The starting design is an antibody Fv that sits against the hydrogenase assembly protein HypC, using loops from both chains. All structures and binding outcomes here are computed, and none has been measured.

Target: MCLGIPGKVIELFEVNGMKMAKIDFSGVVKEACMEYLPEIKVGDYTLIHVGFGLSILDEKEALETMQLLNQIAAME

Starting design: VH: EVQLVESGGGLVQPGGSLRLSCAASGFTFDDYVMHWVRQAPGKGLEWVASIIASLGKTYYADSVKGRFTISADTSKNTAYLQMNSLRAEDTAVYYCARNSGDINIFFPYWGQGTLVTVSS VL: DIQMTQSPSSLSASVGDRVTITCRASQSTSLDVAWYQQKPGKAPKLLIYSSDTLHSGVPSRFSGSRSGTDFTLTISSLQPEDFATYYCQQEFPAFSTFGQGTKVEIK

Co-folded model of the target and the binder:
Amino acid sequence: MCLGIPGKVIELFEVNGMKMAKIDFSGVVKEACMEYLPEIKVGDYTLIHVGFGLSILDEKEALETMQLLNQIAAME
Amino acid sequence: EVQLVESGGGLVQPGGSLRLSCAASGFTFDDYVMHWVRQAPGKGLEWVASIIASLGKTYYADSVKGRFTISADTSKNTAYLQMNSLRAEDTAVYYCARNSGDINIFFPYWGQGTLVTVSS
Amino acid sequence: DIQMTQSPSSLSASVGDRVTITCRASQSTSLDVAWYQQKPGKAPKLLIYSSDTLHSGVPSRFSGSRSGTDFTLTISSLQPEDFATYYCQQEFPAFSTFGQGTKVEIK
């Protein structure tokens, strides 16, 4: 079971016909595959697992998830 | 400590079959992607197959599609590569490797490799 | 498919030399690369990820950079232990593409 990492879509592009996104993880930008989320748009929040976007979060869900992950990181 | 140990390599005739195992320790297996990468003698690295156990997804290089099957048993923390219809060009050292995590898609962890020789 | 072409295929250099290895992607993308070192009889070892980020424990003489579709691994002052073959890898989910390798020999 994996928690996934939430991030905000800041750009969409394609590589060899595969939908990709640049995702902002609180200032760290990484690319991810959006093949499971064809409806994703710039500005959406998505949960990233192993380089793939798995779900679209609304802003409330995303902020709650990010807050939880920040609390876990601070305990370390 | 993350460890990956391959086993199951050996000599096999063309057309034969072989199953490789990658025993993993030091991490929760279904949180990562497991890969097989091979290297023919004197040649470069060639990605072979990947499994994302958490998503139930597998991916294969064109050179092995239809002949190789990657699988995982999360209760044993082990990945497998079933190789059927083997050919001389499948002769290589086979490595298993693990990605770094959710947003990092490079391979910081590798096993020692297991040699597969396909020869008459 | 995206191909990663490394140059040169091999090189010889002296201890202390600055060595540069280039990896070129066949298509313009926003994807980064990773760099690996492999010594004879050993598994590859990660050096650089995200094109320019040094992996933990890797000596600071190694660095990476990107310009468009050109990715560069630099060894600022070659050491005897740097004799190895170097591979680039395009960082792509699920699929992976490696360059053909660059063999570095020390004079």

Numbering runs sequentially along each chain, following no antibody scheme. Heavy-chain CDR-H2 and CDR-H3 flank the target's His49 to Phe52 stretch, with CDR-H3 also reaching Ile5, Phe25 and Lys30. The light chain covers the target's Val15, Met18 and Met20. This design is the current lead.

## Trial 1

Problem: Would heavy-chain Val33Ser/Asn104Asp with light-chain Ser30Thr beat the current lead?

Solution: Probably not; predicted binding falls short. In the lead, Val33 (CDR-H1) rests on target Val50, Asn104 (CDR-H3) hydrogen-bonds to target Lys30, and Ser30 (CDR-L1) meets target Phe13 and Lys22. The variant has no reliable placement, leaving the cause open.

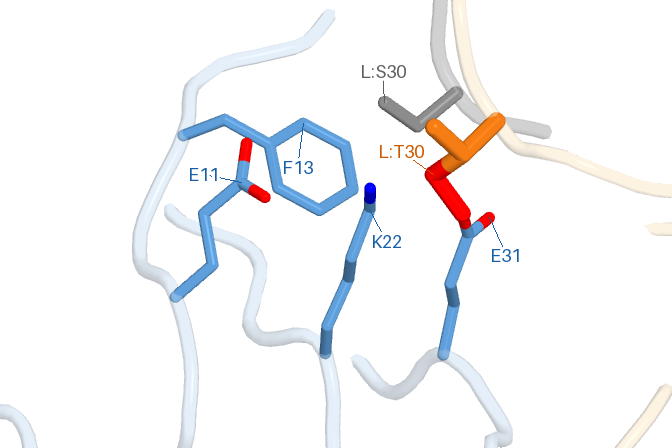
Light-chain Ser30Thr near target Phe13 and Lys22, with the old side chain gray, the new orange and target residues blue. Each close-up shows one of several predicted models, with close polar atoms joined by dashes; a bond that most other predictions lack is treated as absent in the text.

## Trial 2

Problem: Does heavy-chain Asp30Ile/Tyr59Ser with light-chain Ser30Asp/Phe92Gly bind more tightly or more loosely?

Solution: Far more loosely, by prediction, and its position is uncertain. Asp30 and Tyr59 only graze the target, but Phe92 in CDR-L3 covers target Val15, Met18 and Met20. Removing its ring from that hydrophobic patch is a plausible cause.

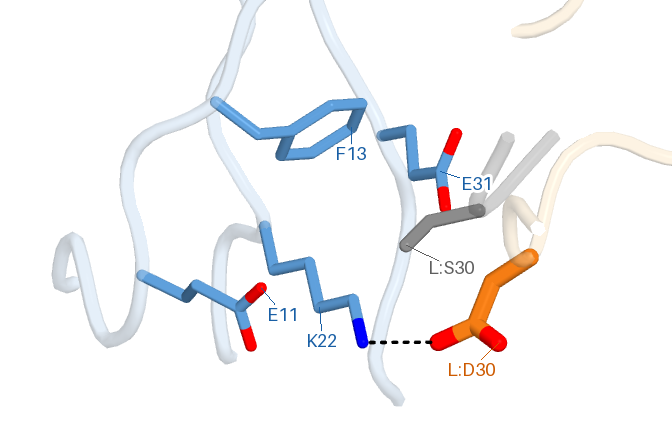
Light-chain Ser30Asp near target Glu11, Phe13, Lys22 and Glu31.

## Trial 3

Problem: With heavy-chain Ile52Phe and light-chain Ser30Tyr/Leu31Lys/Asp32His, would the binder hold on more firmly?

Solution: No, the predicted hold is much weaker, with no trustworthy pose. Replacing Asp32 removes a negative charge near target Glu31. However, Leu31 beside target Val15 becomes charged, and a ring might crowd the place where Ile52 meets target Val50 and Phe52.

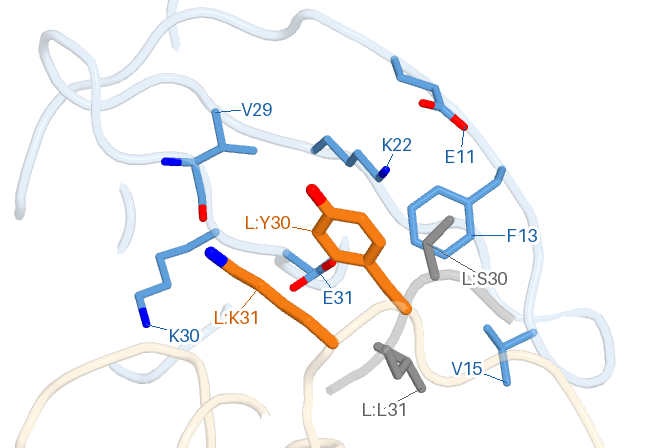
Light-chain Ser30Tyr/Leu31Lys, laid onto the earlier design's pose, near target Phe13, Val15 and Glu31.

## Trial 4

Problem: Is heavy-chain Asp102Gly/Ile103Phe with light-chain Ser30Asp/Phe92Leu affinity-enhancing, affinity-reducing or neutral?

Solution: Affinity-reducing in the model, which cannot place it confidently. In the lead's CDR-H3, Asp102 hydrogen-bonds to target His49 and the backbone of Val50 and Gly51, while Ile103 nestles among target Ile5, Phe25, Lys30 and Ile48. Glycine lacks aspartate's bonding side chain and may loosen the loop, though the other mutations could contribute.

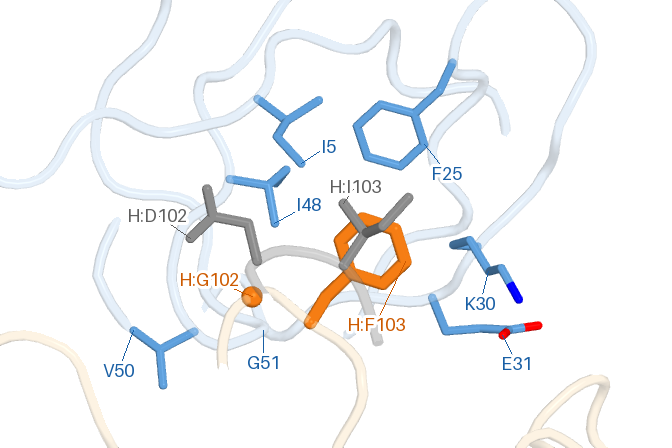
Heavy-chain Asp102Gly/Ile103Phe near target Ile5, Phe25, Ile48 and Val50.

## Trial 5

Problem: Does heavy-chain Asn104Asp/Phe106Gly with light-chain Ser30Thr reduce affinity?

Solution: No, it raises predicted affinity and becomes the current lead. Asp104 turns the hydrogen bond with target Lys30 into a salt bridge, while Thr30 keeps serine's partners. Both appeared in trial 1, so their context matters. Position 106 has no steady target contact before or after, and glycine may act by reshaping CDR-H3.

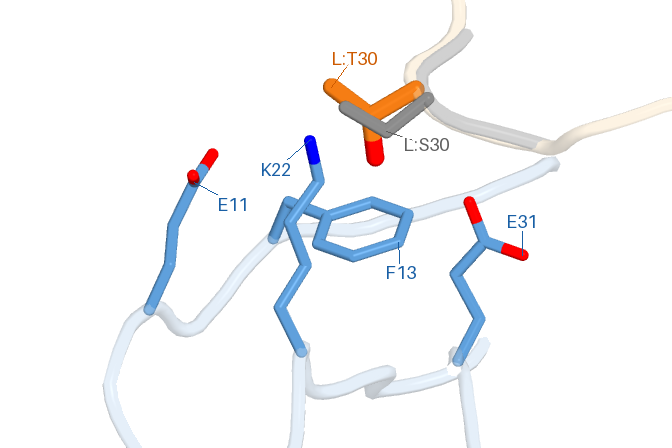
Light-chain Ser30Thr beside target Phe13 and Lys22.

## Trial 6

Problem: Does heavy-chain Ile105Gln with light-chain Leu31Gly/Tyr49Arg/Pro93Leu leave the target more firmly bound?

Solution: No, much less firmly in the prediction, and no clear pose emerges. Leu31 loses the side chain that lay against target Phe13, Val15 and Glu31. Pro93 met target Met20, Gly51 and Phe52, and probably stiffened CDR-L3. Arginine at framework position 49 could also repel target Lys30.

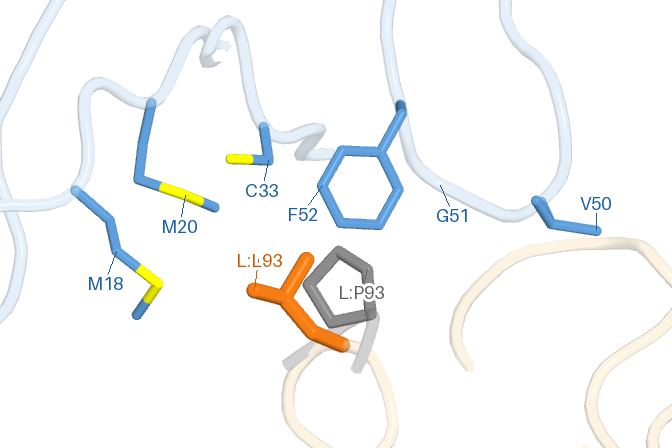
Light-chain Pro93Leu near target Met20, Gly51 and Phe52.

## Trial 7

Problem: If heavy-chain Phe29Leu/Val33Ser/Ile105Leu were built, would it outdo the current lead?

Solution: Probably not; they are predicted to be about even, and the lead stays. Ser33 gives up most of valine's contact with target Val50, while Leu105 settles against target Gly51, which isoleucine only brushed. These changes may offset each other. Position 29 makes no lasting contact.

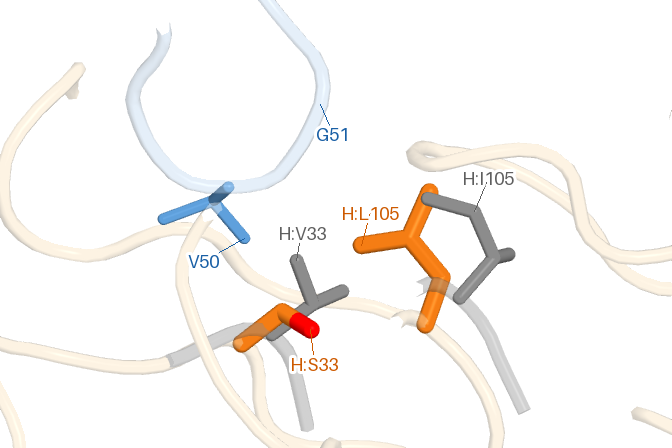
Heavy-chain Val33Ser/Ile105Leu beside target Val50 and Gly51.

## Trial 8

Problem: Is binding tighter or looser with heavy-chain Asp31Gly/Leu55Gln and light-chain Leu31Phe/Asp32Tyr?

Solution: Far looser, as computed, without a dependable placement. Polar glutamine replaces a CDR-H2 leucine that lay on target Tyr36, Phe52 and Leu54. The new CDR-L1 rings may also be too bulky beside target Glu31, to which Asp32 made a backbone hydrogen bond.

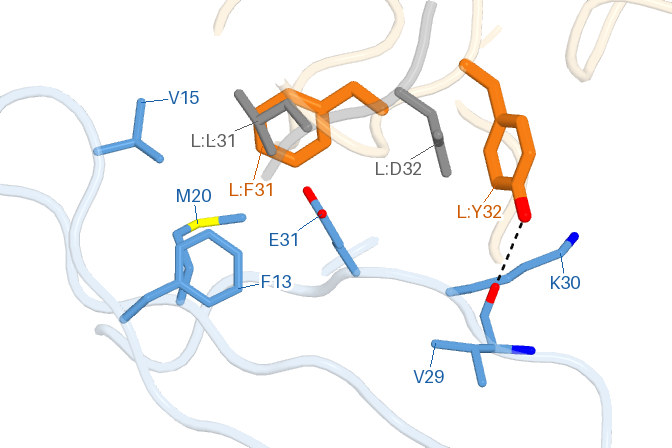
Light-chain Leu31Phe/Asp32Tyr near target Phe13, Val15 and Glu31.

## Trial 9

Problem: Would heavy-chain Ile103Trp with light-chain Gln27Ser/Ser50Asp give a firmer hold?

Solution: No, the modelled hold is weaker. Asp50 in CDR-L2 gains a salt bridge to target Lys30, but Trp103 misses target Ile5, and heavy-chain Asp102 loses both Ile5 and its hydrogen bond to His49. The large ring may displace its neighbor. Ser27 drops a faint contact with target Asn16.

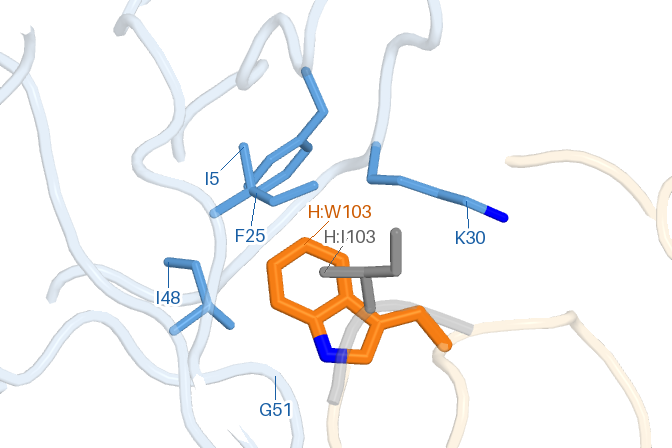
Heavy-chain Ile103Trp near target Ile5, Phe25, Lys30 and Ile48.

## Trial 10

Problem: How should heavy-chain Val33Ser/Ser100Met/Ile105Leu/Phe107Leu be classified: enhancing, reducing or neutral?

Solution: Strongly enhancing for predicted affinity, and it becomes the current lead. As in trial 7, Ser33 eases off target Val50, Leu105 meets Gly51, and Asp102 regains a backbone-to-backbone bond with Val50. That trial came out even, which points to Met100, Leu107 or keeping Phe29. None steadily touches the target, so the benefit may lie in loop shape. Elsewhere, light-chain Leu31 reaches target Met20, while Thr30 leaves Phe13 and Lys22.

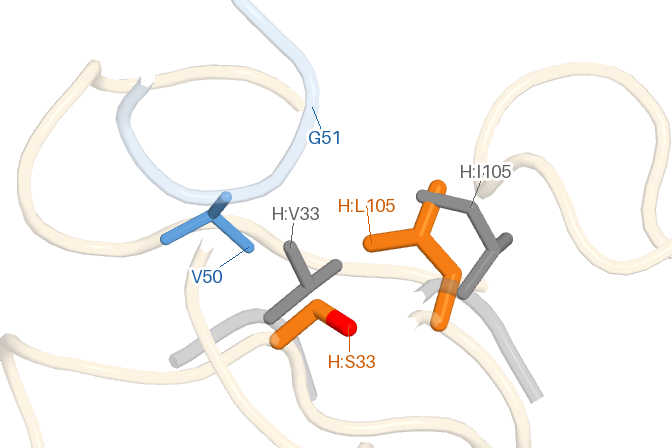
Heavy-chain Val33Ser/Ile105Leu near target Val50 and Gly51.

## Trial 11

Problem: Does heavy-chain Thr28Ser/Tyr59Asn/Asp104Asn with light-chain Ala94Val lower affinity?

Solution: Yes, predicted affinity drops. Val94 in CDR-L3 adds contact with target Phe52, which Asn59 no longer grazes. Asn104 reduces the salt bridge with target Lys30 to a hydrogen bond, and heavy-chain Asp102 loses its bond to target His49. Light-chain Asp32 and Glu91 pair with Lys30 instead, apparently without compensating.

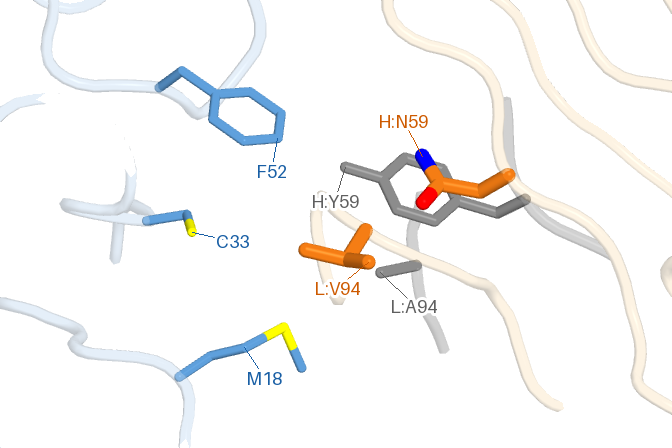
Light-chain Ala94Val and heavy-chain Tyr59Asn near target Met18, Cys33 and Phe52.

## Trial 12

Problem: Is the target more firmly bound with heavy-chain Asp30Ser/Asn99Asp/Ile103Val and light-chain Thr29Pro?

Solution: No, about as firmly in the model, so the lead stays. Ser30 and Asp99 remain marginal contacts. The shorter Val103 keeps target Phe25, Lys30 and Ile48 but misses Ile5, while Pro29 gains target Phe13. Heavy-chain Asp102 again loses target His49, so that loss alone need not be costly.

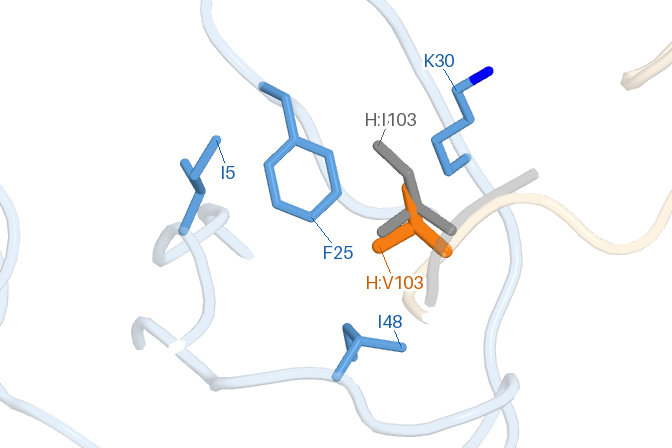
Heavy-chain Ile103Val near target Ile5, Phe25, Lys30 and Ile48.

## Trial 13

Problem: Would heavy-chain Thr28Gln/Ser33Tyr/Ile103Trp with light-chain Phe95Tyr surpass the current lead?

Solution: Probably not; predicted binding falls far short. Tyr33 presses on target Val50, and Trp103 adds target Ile23 and a hydrogen bond to the Ile5 backbone. Yet heavy-chain Asp102 loses Ile5 and its backbone-to-backbone bond with Val50, while Tyr95 leaves target Val15. The added bulk may be shifting CDR-H3.

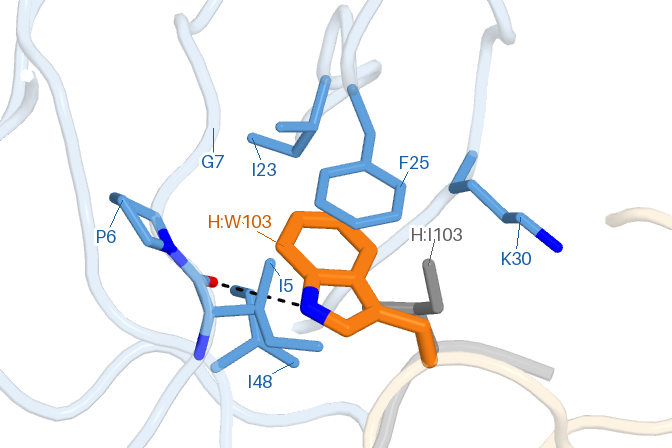
Heavy-chain Ile103Trp among target Ile5, Ile23, Phe25 and Ile48.

## Trial 14

Problem: Does heavy-chain Thr28Tyr/Tyr32Asn/Ser33Asp, all in CDR-H1, tighten or loosen binding?

Solution: It loosens predicted binding greatly. Tyr28 makes no steady contact, and Asn32 loses tyrosine's light touch on target Val50. Asp33 puts a charge against that hydrophobic valine, probably paying to shed water. Heavy-chain Ser54 and Leu55 also stop resting on target His49.

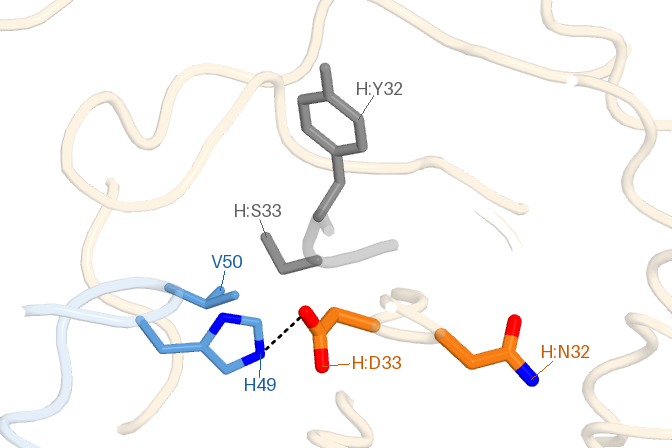
Heavy-chain Tyr32Asn/Ser33Asp near target His49 and Val50.

## Trial 15

Problem: Given heavy-chain Asp31Glu/Tyr59Ser/Asp104Leu and light-chain Thr29Gly, would the binder grip more firmly?

Solution: No, it is expected to grip less firmly. Leu104 lies against target Lys30 but cannot pair with its charge, and heavy-chain Asp102 loses hydrogen bonds to target His49 and Val50. The other mutations alter only faint contacts. As in trial 11, light-chain Asp32 pairs with Lys30, seemingly an inadequate substitute.

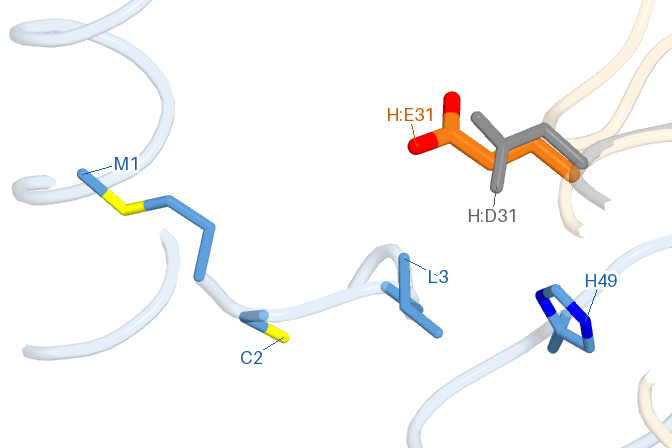
Heavy-chain Asp31Glu near target Met1, Cys2, Leu3 and His49.

## Trial 16

Problem: Does heavy-chain Gly101Trp/Asp104Gln with light-chain Phe92Gln enhance affinity, reduce it or leave it unchanged?

Solution: It sharply reduces predicted affinity, and the pose is unresolved. Tryptophan may not fit where Gly101 skims target Val50, and Gln104 cannot form the salt bridge to target Lys30. Polar Gln92 replaces a ring that covered target Met18, Met20, Cys33, Gly51 and Phe52. Any of these could be responsible.

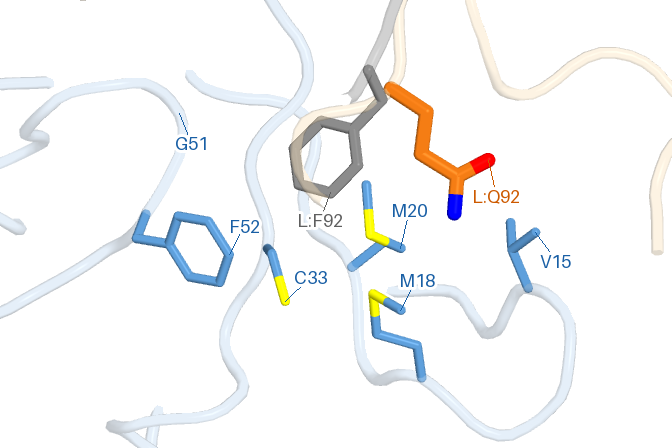
Light-chain Phe92Gln near target Met18, Met20, Cys33 and Phe52.

## What this target wants

The best design comes from trial 10, carrying heavy-chain Val33Ser/Ser100Met/Asn104Asp/Ile105Leu/Phe106Gly/Phe107Leu and light-chain Ser30Thr. It is predicted to bind far better than the start, with moderate confidence in its interface.

Final design: VH: EVQLVESGGGLVQPGGSLRLSCAASGFTFDDYSMHWVRQAPGKGLEWVASIIASLGKTYYADSVKGRFTISADTSKNTAYLQMNSLRAEDTAVYYCARNMGDIDLGLPYWGQGTLVTVSS VL: DIQMTQSPSSLSASVGDRVTITCRASQSTTLDVAWYQQKPGKAPKLLIYSSDTLHSGVPSRFSGSRSGTDFTLTISSLQPEDFATYYCQQEFPAFSTFGQGTKVEIK

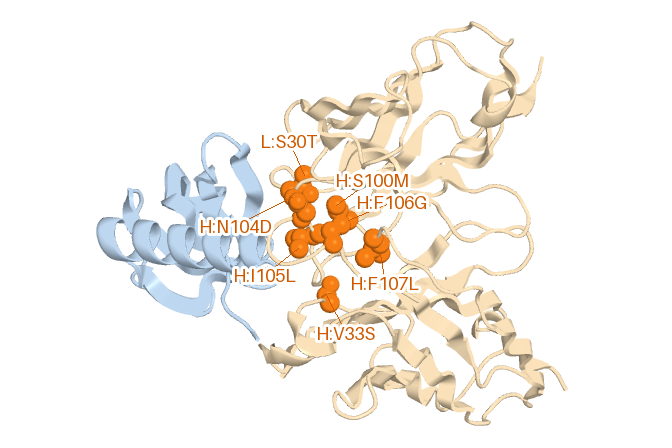
The whole final complex, with the target pale blue, the binder pale orange and side chains that differ from the start as orange spheres.

Every trial combines mutations, so individual preferences are inferences. In CDR-H3, the predictions favor aspartate at 102 to hydrogen-bond with the target's His49 to Gly51 stretch, a compact hydrophobic residue at 103 against Phe25 and Ile48, and aspartate at 104 opposite Lys30. Leucine at 105 fits against target Gly51. Met100, Gly106 and Leu107 accompany the gains without steady contact, suggesting that the loop's internal shape matters too.

Around that loop, the predictions favor hydrophobic side chains. Heavy-chain Ile52 and Leu55 meet target Phe52, while light-chain Leu31, Phe92 and Phe95 cover the patch formed by Val15, Met18 and Met20.

They disfavor variants with an aromatic ring at heavy-chain 103, bulk or charge at heavy-chain 33, a neutral residue in place of heavy-chain Asp104, or replacements for light-chain Leu31 and Phe92. Extra contacts are no guarantee of better predicted binding, especially when they come with a disturbed CDR-H3.